User: The target is the Clan AA aspartic protease from Candidatus Shapirobacteria.

Target sequence: MEITGIFDKLGHPHFLIEVFGVSKKSKVKIDAMFDTGFTGFLNLPLALCLQTGLVLYSTTSYKLADGRQSSTILCLGAVIISNKNEVTGAISIDFNTNEALMGMEFLRKIKGRLQIDTSSQKVKLFMP

Starting minibinder: MTSKERLLELLRGLGESDIILPIPIPKETKENPKIHRQIRDIFRRFLRENGLEKVRIDFVPVN

Predicted structure:
């Protein structure tokens, strides 16, 4: 299966996803940047997390590039990509950004391949 | 105006009006004092860093 993304003005790859709360009554369409430097599944700005009605269930710690410890809140939710492919994972809250990020855990969970082709200006996500 | 800026403006209004912001958490998380405290502390730090100390949050248990 193939999903087409776009480059933003800065050349970063983006994909359109839908995020649901646990009840699936509240859903939000999100233009998320794929960031290979983000280890996690999905990182959302606080505003989008609250708008979606995600439920905060835990915390996690991680190291920044300079070695400092940081922590954030984890939410429960589901992501729909390409109509009917539902993927679940840990959704972290970012209090300091306006960008939603898809990370390497997302790619691993869908068993996917990310293709970035700057010569043809194509961004694609393949999954079995 | 960014989504963060809109959120901060909303939160400032809630604090000035003394309106409590309800945030859903699982019942199990509410009953786990360590995790509940960690979540609260992260929110309180965010509010403090943005000059929103008057904003009150209630973590509401859901099933």
């Amino acid at each position: 299966m193939e999903i087409t993304g776009i480059f933003d003005k800065l050349g970063h790859p983006h994909f359109l996803i839908e995020v649901f709360g646990v009840s699936k009554k509240s859903k939000v369409k999100i233009d998320a940047m794929f960031d290979t430097g983000f280890t996690g599944f999905l990182n959302l700005p606080l505003a989008l997390c609250l708008q979606t009605g995600l439920v905060l269930y835990s915390t996690t710690s991680y190291k920044l590039a300079d070695g400092r410890q940081s922590s954030t809140i984890l939410c429960l939710g589901a992501v729909i990509i390409s109509n009917k492919n539902e993927v679940t994972g840990a959704i972290s809250i970012d209090f300091n950004t306006n960008e939603a990020l898809m990370g390497m855990e997302f790619l691993r969970k869908i068993k996917g391949r990310l293709q970035i082709d700057t010569s043809s200006q194509k961004v694609k996500l393949f999954m079995p | 105006m960014t989504s963060k800026e809109r959120l901060l403006e909303l939160l400032r209004g809630l604090g000035e009006s003394d309106i409590i912001l309800p945030i859903p958490i699982p019942k199990e998380t509410k009953e786990n004092p360590k995790i509940h405290r960690q979540i609260r502390d992260i929110f309180r730090r965010f509010l403090r860093e943005n000059g929103l100390e008057k904003v009150r949050i209630d973590f509401v248990p859901v099933n």

All structures and binding effects here are computed, not measured.

What do the binder mutations Pro26Leu and Ile39Phe do together?

Advisor: Pro26, in the binder's first strand, touches target Val55 and Tyr57, while Ile39, in its third helix, meets target Leu56 and Ile73. The pair is predicted to strengthen binding greatly, and both mutations are carried forward.

Both positions keep their contacts. Leu26 adds target Leu76 and a backbone hydrogen bond with Leu56, and Phe39 adds target Tyr57, Ser58 and Thr59. Leucine has the backbone NH that proline lacks, which probably extends strand pairing, while the phenyl ring covers more surface.

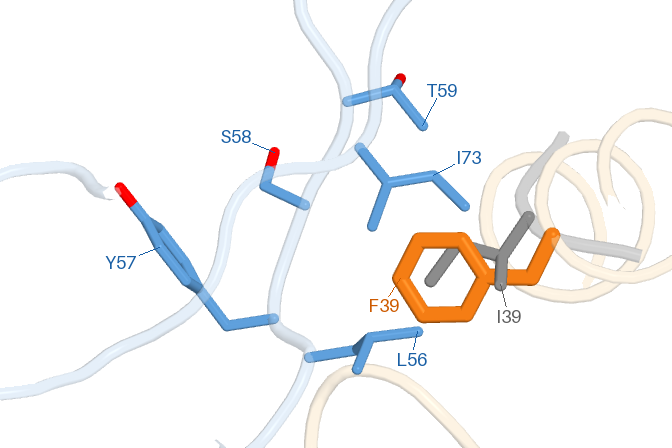
Ile39Phe, with the old side chain gray, the new one orange, and target Leu56, Tyr57, Ser58, Thr59 and Ile73 blue. Throughout, dashed lines are the polar contacts of just the one model drawn; the discussion ignores those that don't recur across predictions.

User: What about Lys4Thr with Phe39Val?

Advisor: Lys4, in the first helix, makes a backbone hydrogen bond to target Asn98, and Phe39 spans the patch just described. This variant is expected to reduce affinity relative to the best design so far. Thr4 only grazes the target, and Val39 retains just target Ile73. Valine is probably too small, though either mutation could contribute.

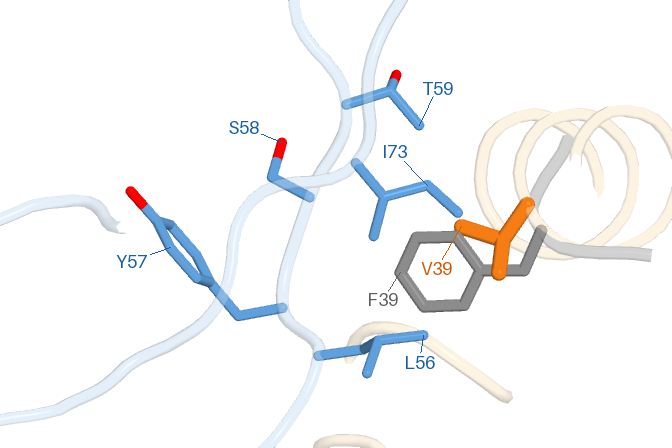
Phe39Val beside target Leu56 through Thr59 and Ile73.

User: And Leu7Tyr?

Advisor: Leu7, in the first helix, rests against target Leu46, Ala47 and Leu50. The calculation strongly disfavors tyrosine. It touches the same residues, so the contacts don't explain the result, but a bulky ring with a hydroxyl may fit this nonpolar patch poorly.

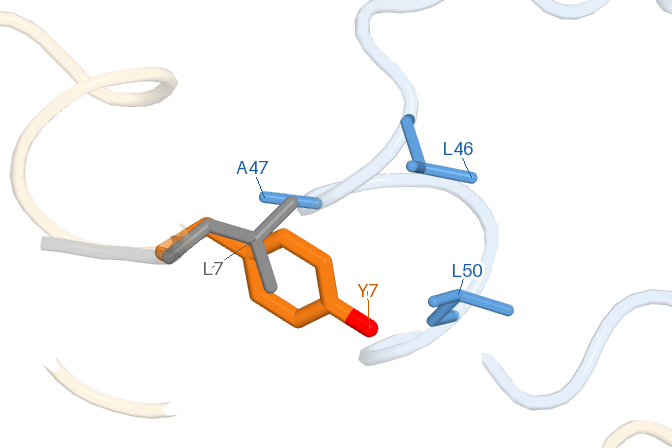
Leu7Tyr beside target Leu46, Ala47 and Leu50.

User: How does Gln38Glu fare?

Advisor: Gln38, in the third helix, lies against target Thr59 and hydrogen-bonds to it. Predicted binding is essentially unchanged, and glutamine stays. Glutamate preserves both interactions, presumably because it has a similar shape and also accepts hydrogen bonds.

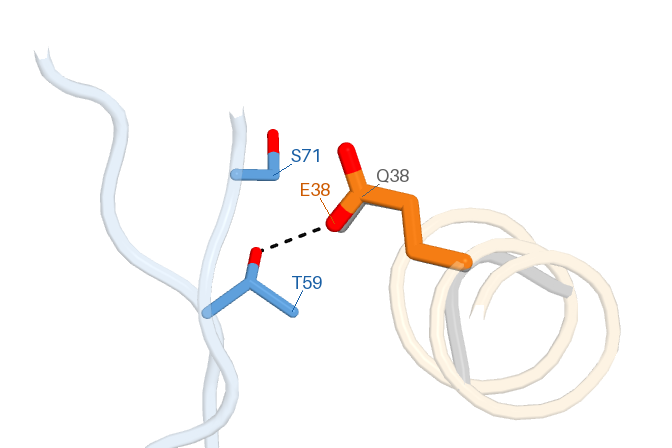
Gln38Glu with target Thr59 and Ser71.

User: What if Lys4Asn is paired with Gln38Ser?

Advisor: Lys4 bonds through its backbone to target Asn98, and Gln38 engages target Thr59. The predicted effect is strongly negative. Asn4 instead hydrogen-bonds to the backbone of target Leu46, Ala47 and Thr97, while Ser38 hardly reaches Thr59. The new bonds apparently fail to make up for the lost ones, but the two effects cannot be separated.

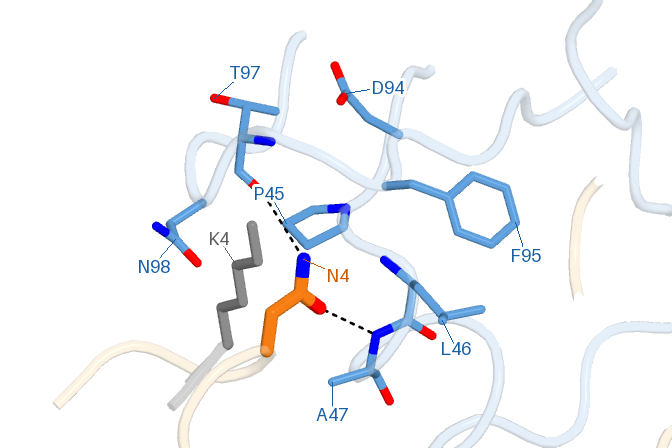
Lys4Asn among target residues including Leu46, Ala47, Thr97 and Asn98.

User: What does Lys34Glu do?

Advisor: Lys34, in the third helix, has no persistent target contact. The predicted effect is neutral, and lysine is retained. Glutamate finds no steady partner either, which may be why reversing the charge matters little.

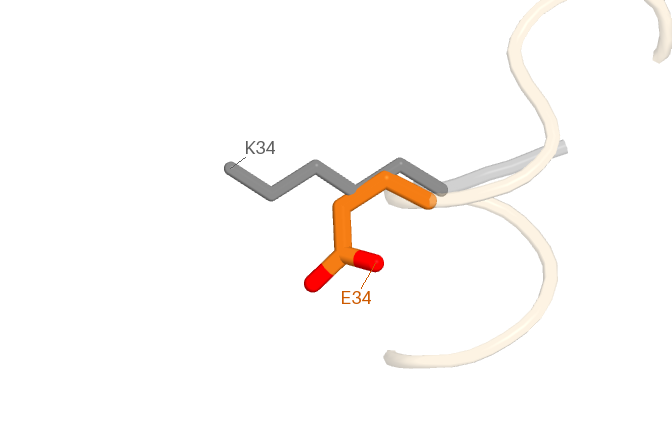
Lys34Glu, with no target residue close enough to draw.

User: And Ser3Leu?

Advisor: Ser3, in the first helix, hydrogen-bonds to target Asn98 through both side chain and backbone. Leucine is expected to enhance affinity, and it joins Leu26 and Phe39 in the best design so far.

Leu3 keeps the backbone bond and settles against target Pro45 and Leu48. Burying this nonpolar surface seems to outweigh losing serine's side-chain bond and the contact between binder Leu7 and target Leu50.

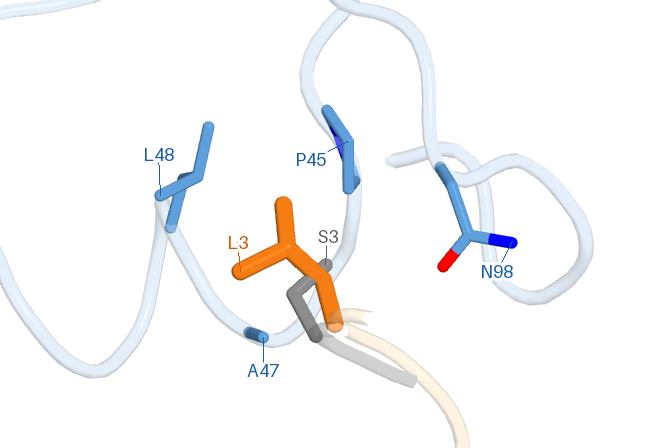
Ser3Leu with target Pro45, Ala47, Leu48 and Asn98.

User: How about Leu7Phe with Phe43Ile?

Advisor: Leu7 now touches target Leu46 and Ala47. Phe43, in the third helix, sits among target Leu46, Leu56, Ile73 and Phe95. The combination is predicted to weaken binding sharply. The binder cannot be placed reliably in the model, so no new contacts can be offered as an explanation.

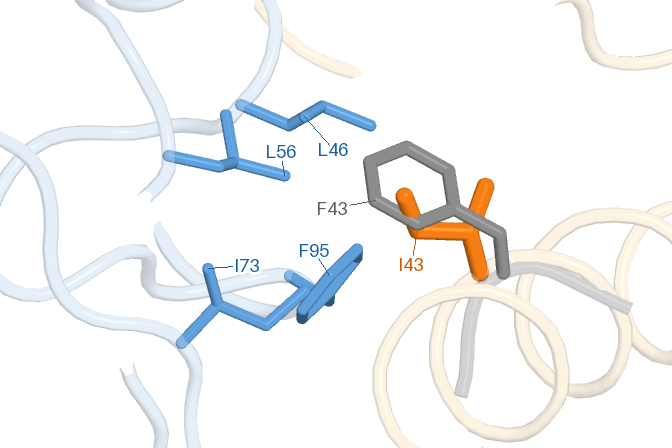
Phe43Ile with target Leu46, Leu56, Ile73 and Phe95.

User: What happens with Ile23Val and Phe46Ile?

Advisor: Ile23, in the first strand, contacts target Leu50 and Leu56, and binder Phe46, in the third helix, contacts target Leu46 and Phe95. This variant is heavily disfavored by the calculation.

Val23 keeps both partners, but Ile46 loses target Leu46. Binder Leu3 also loses its contacts, while binder Met1 and Arg6 pick up target Asn98 and Ala47, respectively. The smaller side chains may loosen the packing and shift the first helix.

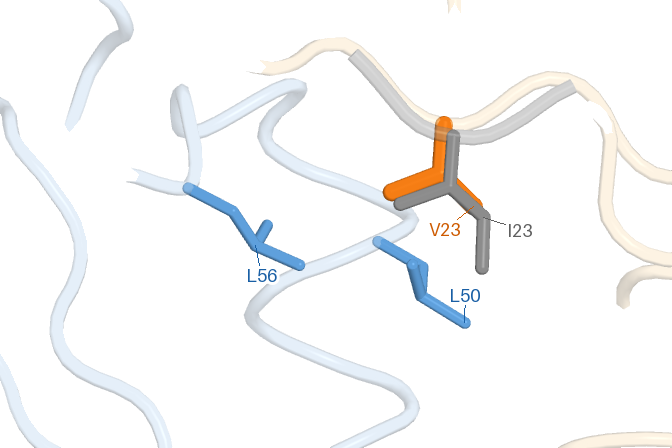
Ile23Val beside target Leu50 and Leu56.

User: And Asp18Gly?

Advisor: Asp18 lies in a binder loop with no lasting target contact. Expected affinity stays about the same, and aspartate remains. Glycine makes no steady contact either, suggesting that this position contributes little to the interface.

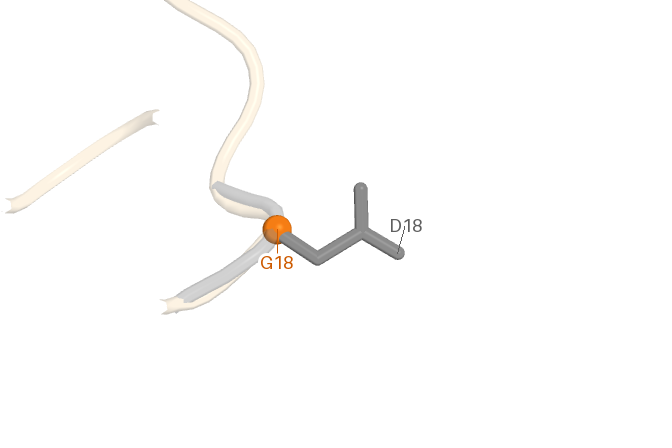
Asp18Gly, with no target residue near enough to show.

User: What about Phe43Leu?

Advisor: Phe43 bridges target Leu46, Leu56, Ile73 and Phe95. Leucine is predicted to weaken binding. It reaches only Ile73 and Phe95 of those four, so although hydrophobic, it appears too small to span the cluster.

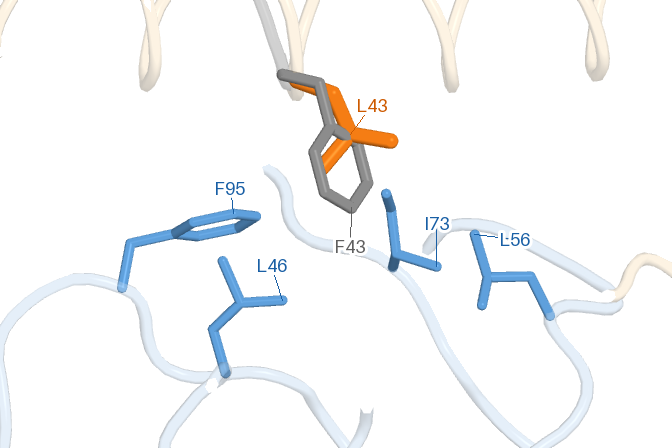
Phe43Leu among target Leu46, Leu56, Ile73 and Phe95.

User: How do Leu3Phe and Ile42Ser fare together?

Advisor: Leu3 lies against target Pro45 and Leu48, and Ile42, in the third helix, against target Ile73 and Phe95. The pair is expected to reduce affinity greatly. Phe3 keeps leucine's contacts and adds packing against target Asn98, whereas Ser42 loses target Ile73. A small polar residue on that hydrophobic surface is a plausible cause, although neither mutation is tested alone.

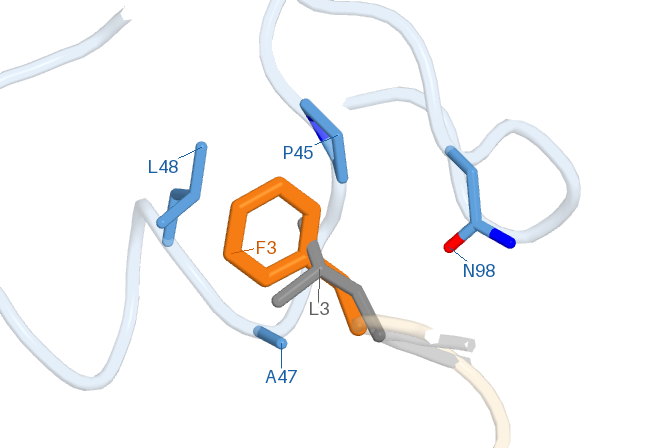
Leu3Phe beside target Pro45, Ala47, Leu48 and Asn98.

User: What does Phe43Ile do by itself?

Advisor: It replaces the ring touching target Leu46, Leu56, Ile73 and Phe95, and the predicted effect is negative. Ile43 retains only target Ile73, again suggesting insufficient reach. The loss is milder than with Leu7Phe included, which implies that a ring at binder position 7 carries its own cost.

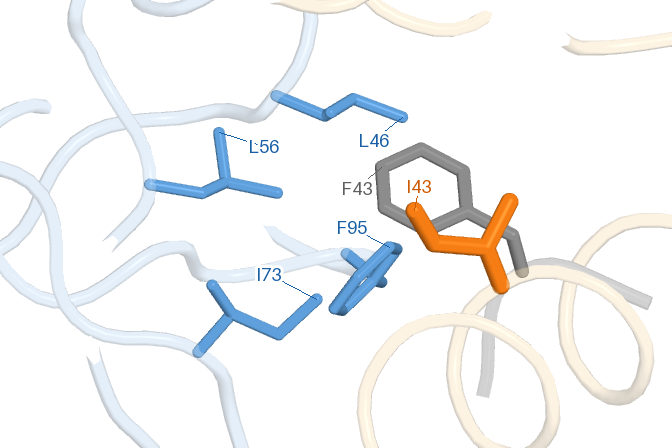
Phe43Ile amid target Leu46, Leu56, Ile73 and Phe95.

User: And Thr2Leu with Phe43Val?

Advisor: Thr2, in the binder's opening loop, leans on target Asn98, while Phe43 occupies the same hydrophobic cluster. The calculation strongly disfavors this variant. Its modelled placement is too uncertain to assign contacts. A cavity left by valine would fit the other results at position 43, but Thr2Leu may also matter.

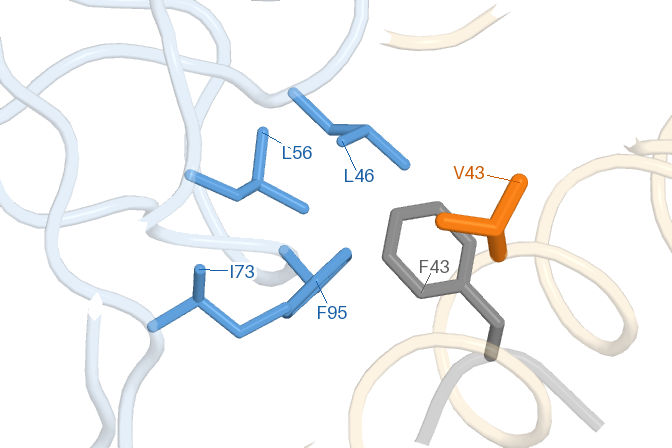
Phe43Val with target Leu46, Leu56, Ile73 and Phe95.

User: What about Ile25Phe with Phe39Trp?

Advisor: Ile25, in the first strand, touches target Leu56, and Phe39 covers target Leu56 through Thr59 plus Ile73. Predicted binding hardly changes, so neither mutation is kept.

Phe25 still meets target Leu56, now joined by binder Phe59, and Trp39 hydrogen-bonds to target Thr59 and the Ser58 backbone. However, binder Thr29 and Gln38 lose their hydrogen bonds to the target, and binder Ile23 leaves target Leu50. Gains and losses may cancel.

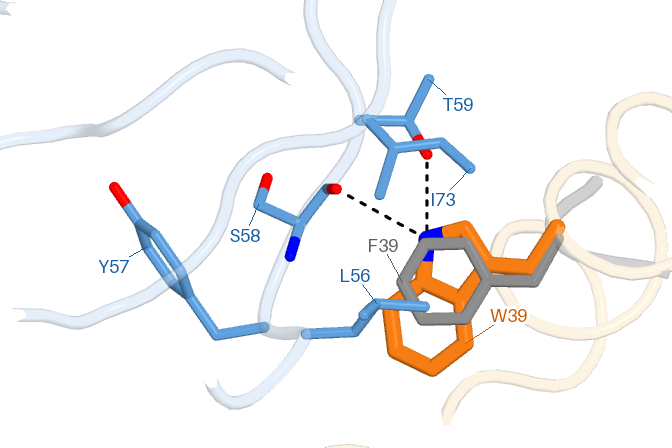
Phe39Trp beside target Leu56 through Thr59 and Ile73.

User: What happens with Lys4Arg and Leu26Pro?

Advisor: In the best design so far, Lys4 hydrogen-bonds to target Asn96 and Asn98. Leu26 touches target Val55, Tyr57 and Leu76 and pairs with the Leu56 backbone. Together the mutations are predicted to weaken binding.

Arg4 keeps both bonds and adds one to the backbone of target Phe95. Pro26 retains only target Val55, and binder Thr29 and Ile35 lose target Tyr57 and Ser58, respectively. Proline's interruption of strand pairing is the likelier cause, though it is not isolated.

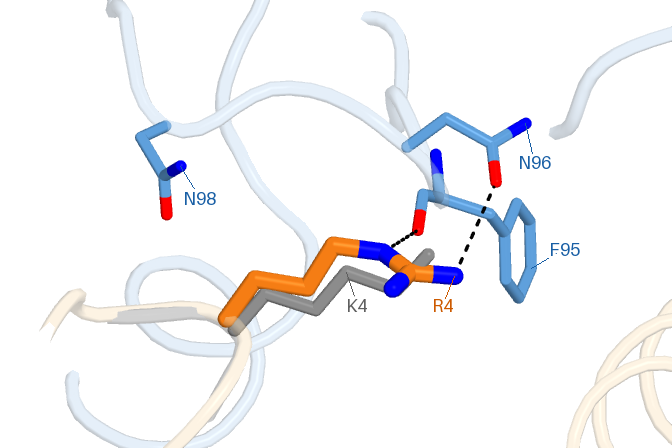
Lys4Arg with target Phe95, Asn96 and Asn98.

User: Which design is best overall, and what does this target want?

Advisor: The design carrying Ser3Leu, Pro26Leu and Ile39Phe is best, and is predicted to bind far more strongly than the start.

Its sequence: MTLKERLLELLRGLGESDIILPIPILKETKENPKIHRQFRDIFRRFLRENGLEKVRIDFVPVN

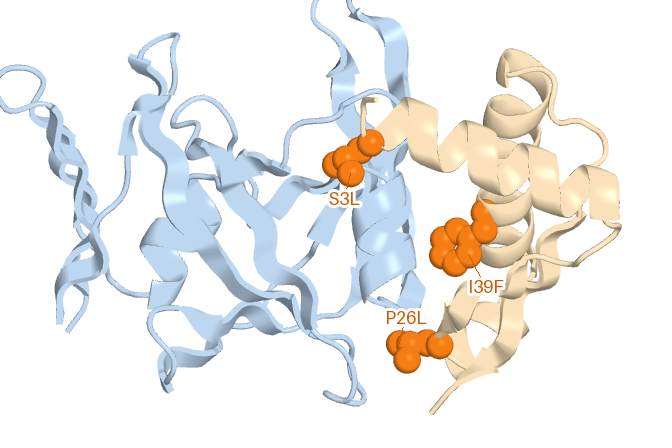
The whole complex, with the target pale blue, the binder pale orange and side chains that differ from the start as orange spheres.

The predictions favor a broad hydrophobic face beside a paired strand. On the binder's third helix, they favor a large aromatic at 39, over target Leu56 through Thr59, and phenylalanine at 43, bridging target Leu46, Leu56, Ile73 and Phe95. Binder Ile42 and Phe46 extend that face, and Leu26 offers both packing and a backbone NH to the target strand, though the evidence for these three and for position 39 comes from paired mutations. On the first helix, leucines at 3 and 7 suit target Pro45 through Leu48.

The substitutions tried at binder positions 18 and 34, and glutamate at 38, make little predicted difference. The calculations argue against aromatic rings at 7 and smaller aliphatic residues at 43 and, less directly, against proline at 26 and smaller side chains at 39, 42 and 46.